Scientist: Our target is a DUF551 domain-containing protein from Enterobacteriaceae. Its site mixes hydrophobic side chains with acidic ones, so how does a binder cover the first kind without stranding the second away from water?

The target sequence is MNTWLTGFQTETHCTETDVYMLIEAENLALAEAGAMSMGRTWWPDVKEDSADHCRLYPERKVWFSSIVLLDDVENTVLRGLKFLDWWIVTGTPEWPVIRDRCDMDWQEYTQ

The starting minibinder, 81 residues long, is SPPRLRYVFAADTTAEEYLDALKEVLEYAPGYDEATFQAIRAALLEQRGTFEELERLFRLLQRFAPMMGIRLEVEFRNEPR

Predicted complex (target, then binder):
């Protein structure tokens, strides 16, 4: 299992803001699939306009901007930052299963 | 104004000095606890981190500094202090 720091960028009023989360997965393909699946659910009203899952609102943009593999020290430090969500992605890239550290399916939080 | 934490790290900066700096920063993180810091200490000592790995870590912490309510300034130098 590896951990990535993944980022989405949002742009509002010519200001870019980053949203970050930790994703733990077996491999990069699975981590990317999980990140993209969560992005679709968080911003469901945005049309996808590319393979990079760039989503557009009328007055802003949201896109998947980065995925960086963490070393052991970085992982240990960033795991301790309680403001960073930490998701565990299993299953397959076609059917990712995304849960938090409490074994709660991530969709339980999207209501 | 938010608290200002400033560090200068050099070629002769020791692992304990890095750990002291990390502890000072992480004490501002919401939900920080001593068990988390001990896990960080163990990971750092086991990994025997290089300057590049620690520099990358502190640059990540700089990105998150506003969420911890601090202003973090870090400088890395290639020479001994």
């Amino acid at each position: 299992m590896n951990t990535w720091l993944t980022g989405f960028q949002t742009e509002t009023h010519c200001t870019e803001t980053d949203v970050y989360m930790l994703i733990e997965a077996e491999n990069l393909a699975l981590a990317e699939a999980g990140a993209m699946s969560m992005g679709r659910t968080w911003w469901p009203d945005v049309k996808e306009d590319s393979a990079d899952h760039c989503r557009l609102y009328p007055e802003r943009k949201v896109w998947f901007s980065s995925i960086v593999l963490l070393d052991d020290v970085e992982n240990t430090v960033l795991r301790g930052l309680k403001f960073l969500d930490w998701w565990i992605v299993t299953g397959t890239p076609e059917w990712p299963v995304i849960r938090d550290r409490c074994d709660m399916d991530w969709q339980e939080y999207t209501q | 104004s938010p608290p200002r934490l400033r560090y200068v790290f050099a070629a002769d900066t020791t692992a304990e000095e890095y750990l002291d700096a990390l502890k000072e920063v992480l004490e501002y993180a919401p939900g920080y606890d001593e068990a988390t810091f001990q896990a960080i200490r163990a990971a750092l000592l086991e990994q025997r981190g290089t300057f590049e790995e620690l520099e990358r870590l502190f640059r990540l912490l700089q990105r998150f500094a506003p969420m911890m309510g601090i202003r973090l300034e870090v400088e890395f130098r290639n020479e001994p202090r």

Colleague: We can compare each step with the reference, the best design up to that point. All structures and binding changes here come from a prediction model's scoring of the interface, with nothing measured at the bench.

Scientist: What does R56L do?

Colleague: The binder's Arg56, on helix 3, forms a salt bridge with target Glu74 and a hydrogen bond to the backbone of target Leu69. The variant is predicted to bind far worse. Leucine only grazes Glu74, and losing both polar links is the likely cause.

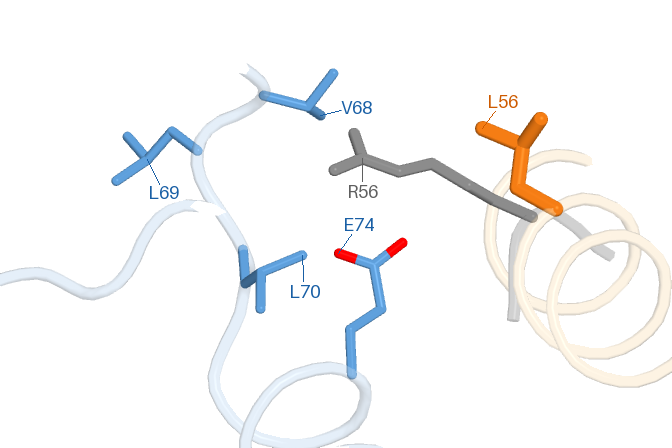
R56L near target Leu69 and Glu74, with the old side chain gray, the new one orange and target residues blue. Dashes in these pictures mark polar contacts in a single prediction; the text goes by what most predictions agree on, which may be fewer bonds.

Scientist: And Q47K+F64L+M67G?

Colleague: Gln47, on helix 2, brushes target Asp72 and Val73. On helix 3, Phe64 lies against target Leu5, Tyr20, Leu78, Phe83 and Leu84, and Met67 against Phe83. The modelled interface improves, making this the reference. Lys47 meets target Asp72 and Thr76, Leu64 keeps all its partners except Phe83, and Gly67 makes no lasting contact. Lysine's reach or leucine's fit may help, but their effects aren't separated.

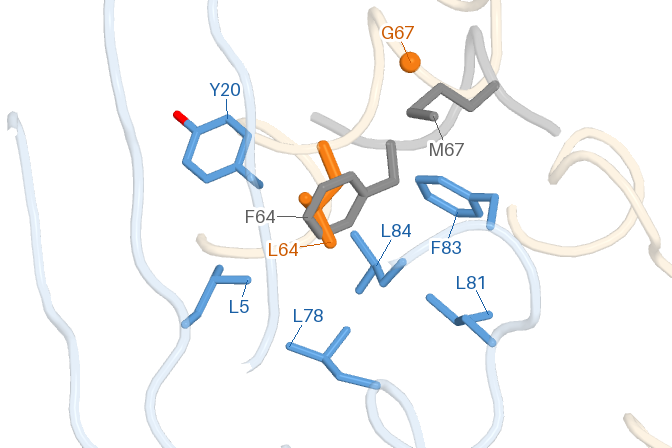
F64L+M67G beside target Tyr20, Leu78, Phe83 and Leu84.

Scientist: What about I40Y+K47Y+L57V?

Colleague: Ile40, on helix 2, touches target Val77 and Gly80, and Lys47 touches Asp72 and Thr76. Leu57, on helix 3, covers target Val73, Glu74 and Val77. This scores far below the reference. Tyr40 meets Thr76 and Val77, Val57 keeps the same partners, and Tyr47 disengages. Crowding at 40 or looser packing at 57 could contribute.

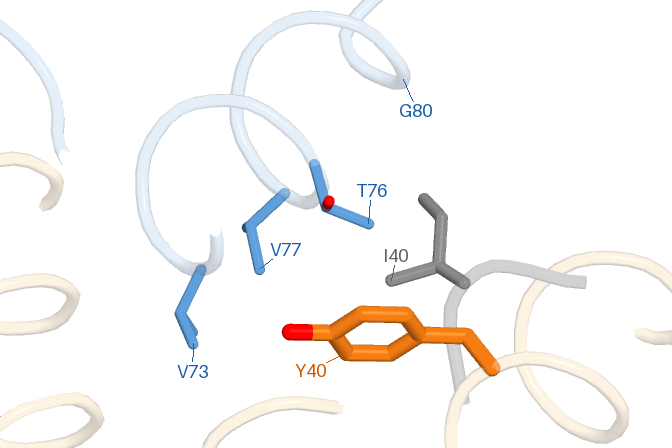
I40Y beside target Thr76, Val77 and Gly80.

Scientist: How does L22V+R56E+L57R fare?

Colleague: Leu22, on helix 1, shares target Val77 with Leu57, while Arg56 now pairs with both target Asp71 and Glu74. Predicted affinity is much lower. Val22 loses contact, Glu56 sits near Glu74, and Arg57 bridges to Asp71 but leaves Val77. Charge repulsion and lost hydrophobic cover plausibly outweigh the new bridge.

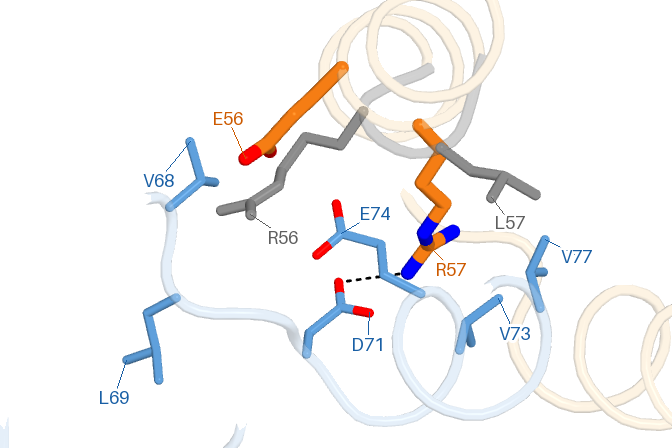
R56E+L57R near target Asp71, Glu74 and Val77.

Scientist: What happens with L64W?

Colleague: Leu64 nestles among target Leu5, Tyr20, Leu78 and Leu84. The modelled interface deteriorates sharply. Tryptophan gains Phe83 and loses Leu5, and its large ring probably fits this patch poorly.

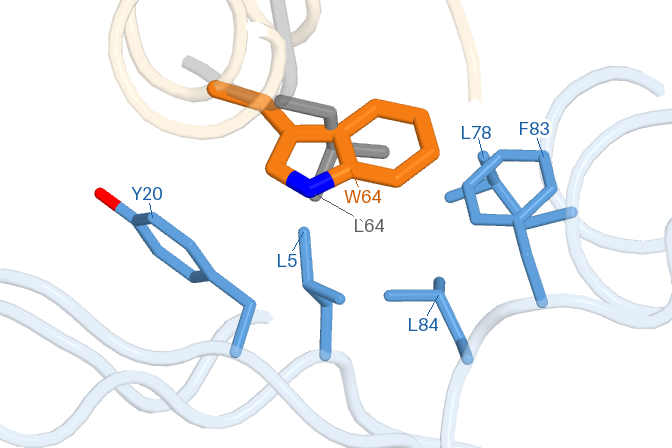
L64W among target Leu5, Tyr20, Leu78, Phe83 and Leu84.

Scientist: And R63D+M68D, on helix 3?

Colleague: Arg63 skims target Tyr20, Ser66 and Val68, and Met68 rests on Phe83. The pair is inferior by the score. Asp63 hardly reaches Tyr20, Asp68 lets go of Phe83, and the binder's Arg56 loses its Asp71 bridge. Aspartates seem ill suited to this aromatic surface, though either could be responsible.

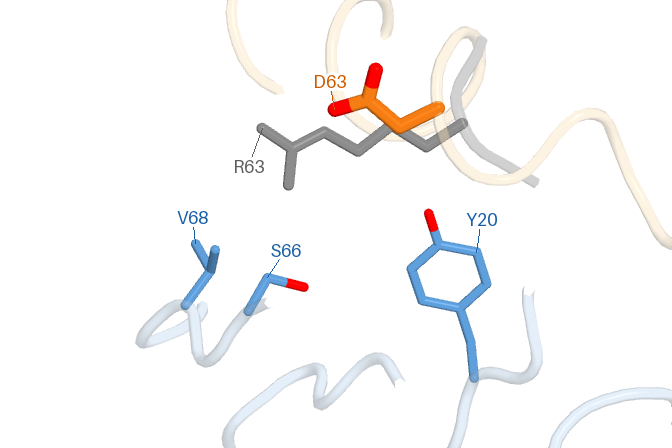
R63D near target Tyr20, Ser66 and Val68.

Scientist: What does L60S change?

Colleague: Leu60, on helix 3, presses against target Leu5 and Glu74. The variant is predicted to bind better and becomes the reference. Serine hydrogen-bonds to Glu74, although the binder's Leu64 loses Leu5. A hydroxyl is probably a better neighbour for that carboxylate than a hydrocarbon is.

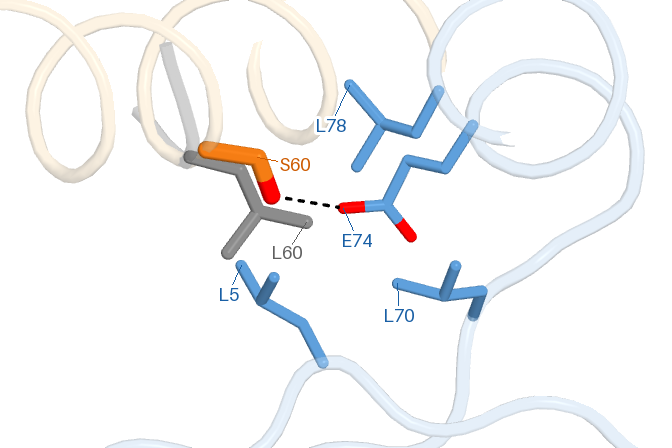
L60S beside target Leu5 and Glu74.

Scientist: How about R48G+S60T?

Colleague: Arg48, in a loop, has no stable target partner, and Ser60 bonds to Glu74. The result is level with the reference, which stays. Gly48 remains unengaged, while Thr60 keeps the bond and adds target Leu78, and Leu64 regains Leu5. Either small hydroxyl residue appears to serve.

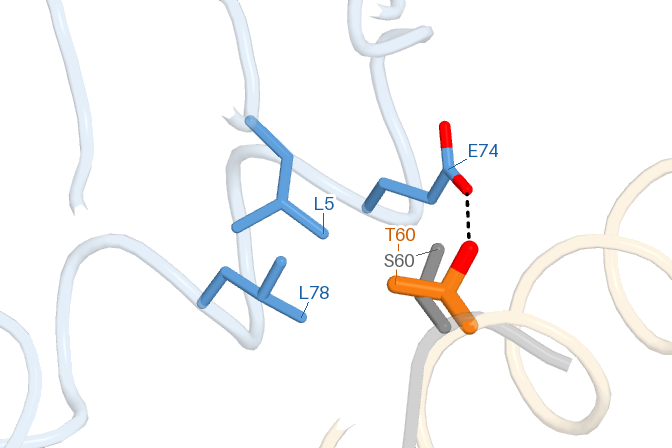
S60T beside target Glu74 and Leu78.

Scientist: And L26Y?

Colleague: Leu26, on helix 1, leans on target Val77 and Leu81. Predicted affinity is about the same, so leucine stays. Tyrosine contacts target Val77, Gly80 and Leu81 and hydrogen-bonds to their backbone. The contacts don't explain why this brings no gain.

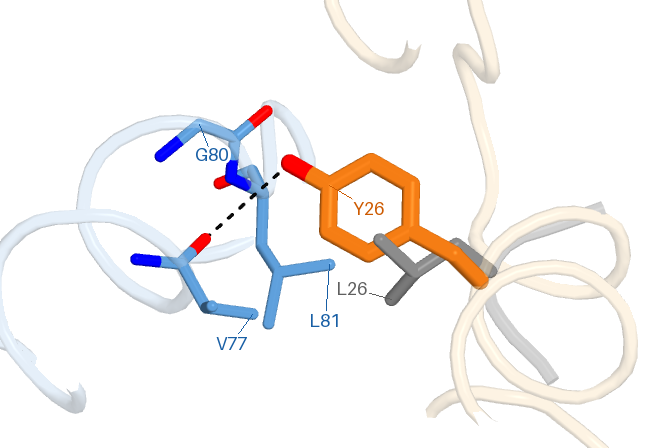
L26Y near target Val77, Gly80 and Leu81.

Scientist: What comes of G31E+K47N?

Colleague: Loop residue Gly31 grazes target Lys82. Lys47 touches Thr76 and, in this reference, forms a salt bridge with Asp72. The score hardly moves, and neither substitution is kept. Glu31 settles against Lys82 while Asn47 detaches, so the effects may cancel or both be small.

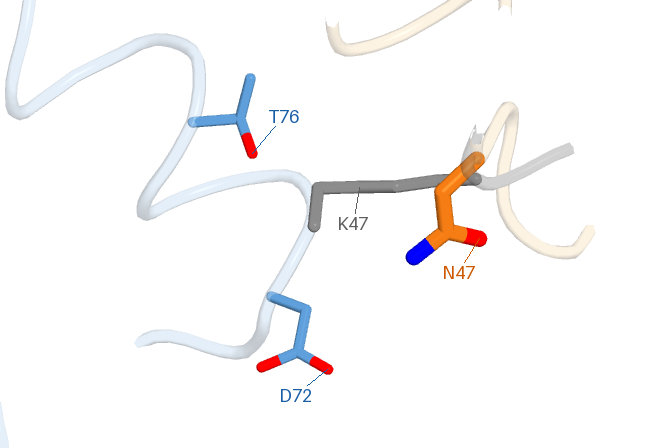
K47N near target Asp72 and Thr76.

Scientist: What about L64Y?

Colleague: Leu64 now sits against target Tyr20, Leu78 and Leu84. The variant is far inferior by the score. The model cannot place this binder reliably, so its contacts are uncertain. As with tryptophan, aromatic bulk may be the trouble.

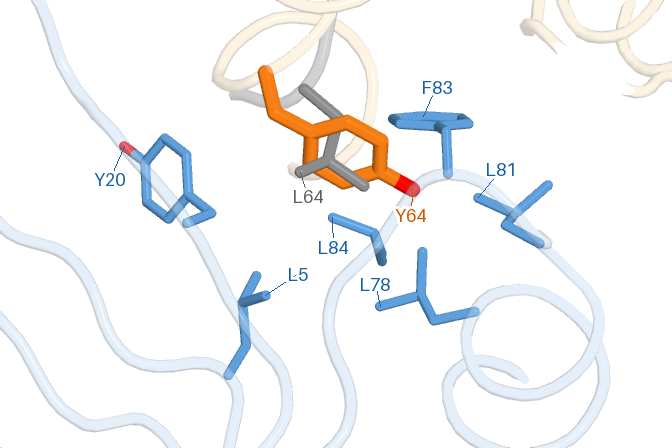
L64Y with target Tyr20, Leu78 and Leu84.

Scientist: And K47E+L54K?

Colleague: Lys47 pairs with target Asp72, and Leu54, on helix 3, just reaches Val73. Predicted binding is essentially unchanged, and the reference stands. Neither new side chain holds a target contact, suggesting that the Asp72 bridge is dispensable.

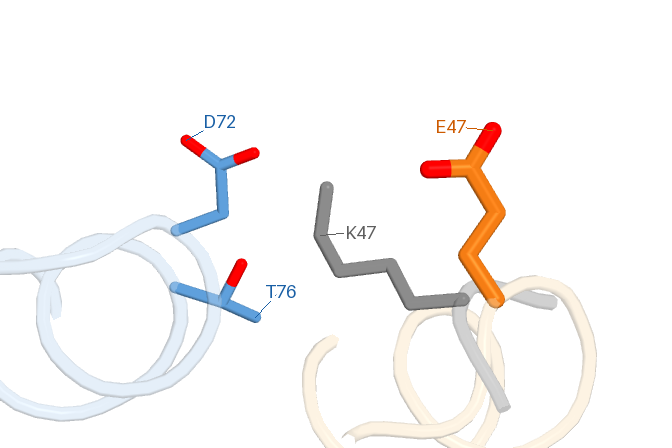
K47E near target Asp72 and Thr76.

Scientist: How does K47Q+L54W+S60T compare?

Colleague: Lys47 starts on target Asp72 and Thr76, Leu54 at the edge of Val73, and Ser60 bonded to Glu74. This scores on a par with the reference and isn't adopted. Gln47 hydrogen-bonds to Thr76, Trp54 finds no partner, and Thr60 again keeps Glu74 and adds Leu78. These positions seem to allow some latitude.

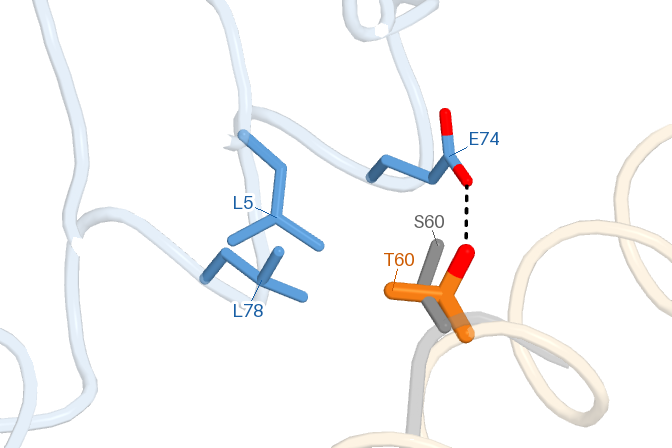
S60T with target Leu5, Glu74 and Leu78.

Scientist: What does K47R+R56L+L57P do?

Colleague: Lys47 engages target Asp72 and Thr76; Arg56 holds Leu69, Asp71 and Glu74; Leu57 covers Val73, Glu74 and Val77. Predicted affinity is lower. Arg47 shifts to Val73, and Leu56 touches Glu74 without any polar links, a likely cost given R56L alone. Pro57 keeps leucine's partners but may strain the helix.

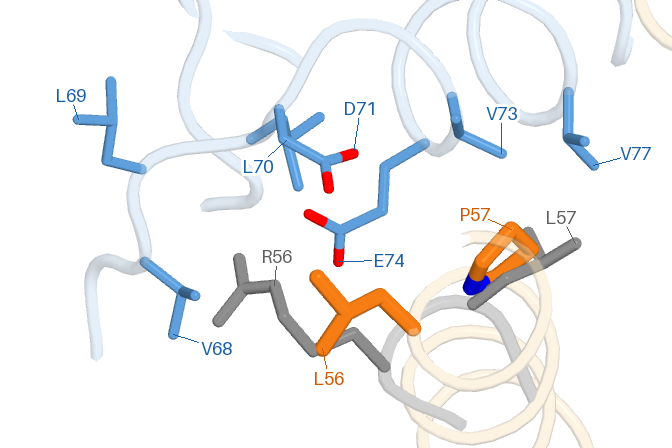
R56L+L57P near target Leu69, Asp71, Glu74 and Val77.

Scientist: And G49P+G67M?

Colleague: Gly49, in a loop, lightly brushes target Val73, and Gly67 has no regular partner. This is superior by the score and becomes the reference. Pro49 rests on Val73, and the restored Met67 spans target Val19, Tyr20 and Phe83. Both add hydrophobic contact, so either or both may account for the gain.

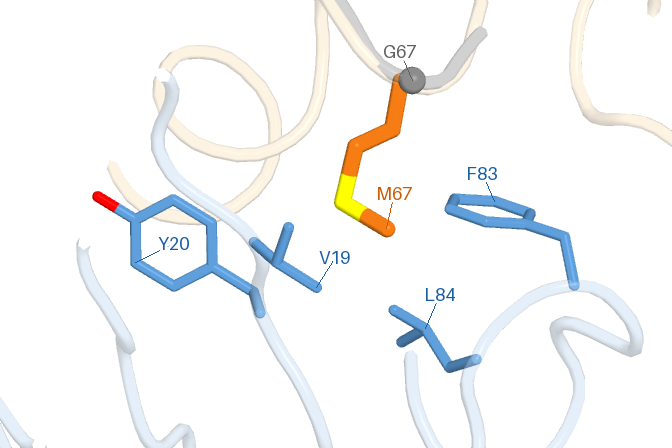
G67M beside target Val19, Tyr20 and Phe83.

Scientist: What happens with D33R?

Colleague: Loop residue Asp33 has only marginal contact with target Lys82. The modelled interface holds steady, and aspartate stays. Arg33 brings a like charge near Lys82, perhaps tolerated because water screens it.

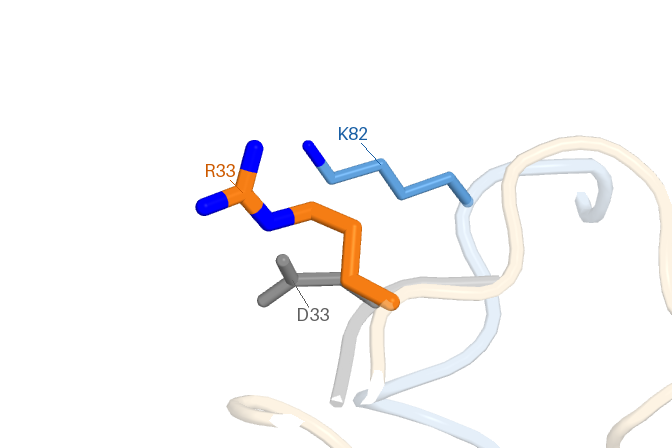
D33R near target Lys82.

Scientist: And Y32F?

Colleague: Tyr32, in the same loop, makes no persistent target contact. The variant is predicted to bind about equally well and isn't kept. Phe32 also stays clear, so the hydroxyl presumably matters little to the interface.

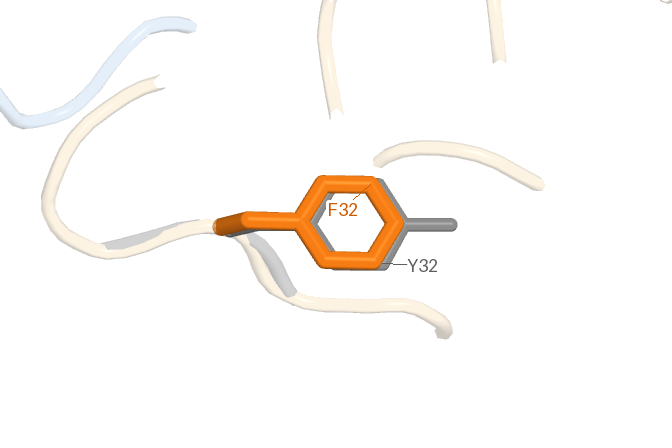
Y32F, with no target residue close enough to draw.

Scientist: Which design comes out best overall?

Colleague: The one carrying Q47K+G49P+L60S+F64L relative to the start. It scores far above the starting design, and its interface is predicted with confidence.

Its sequence is SPPRLRYVFAADTTAEEYLDALKEVLEYAPGYDEATFQAIRAALLEKRPTFEELERLFRSLQRLAPMMGIRLEVEFRNEPR

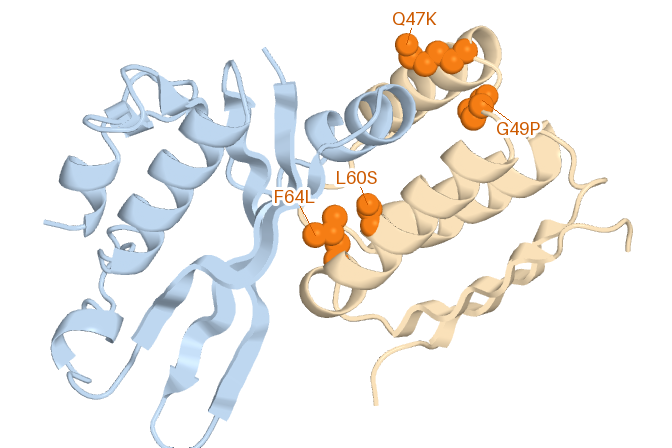
The whole final complex, with the target pale blue, the binder pale orange and side chains that differ from the start as orange spheres.

Scientist: So what does this target want from a binder?

Colleague: The predictions favor a helix 3 that matches both kinds of chemistry. Facing the target's acids, they favor Arg56, which links Asp71, Glu74 and the Leu69 backbone, and serine or threonine at 60 to bond with Glu74. Facing the hydrophobic patch around target Tyr20, Leu78, Phe83 and Leu84, they favor Leu64 with methionines at 67 and 68. In the best design, the binder's Leu22, Leu26, Ile40, Leu44 and Leu57 enclose target Val77, and Pro49 covers Val73.

Binder positions 31 to 33, 47, 48 and 54 look more forgiving. The clearest things to avoid are losing arginine at 56 and placing tryptophan or tyrosine at 64. Aspartates at 63 and 68, tyrosine at 40 and replacements for Leu57 also look unfavorable, though that evidence comes only from combined substitutions.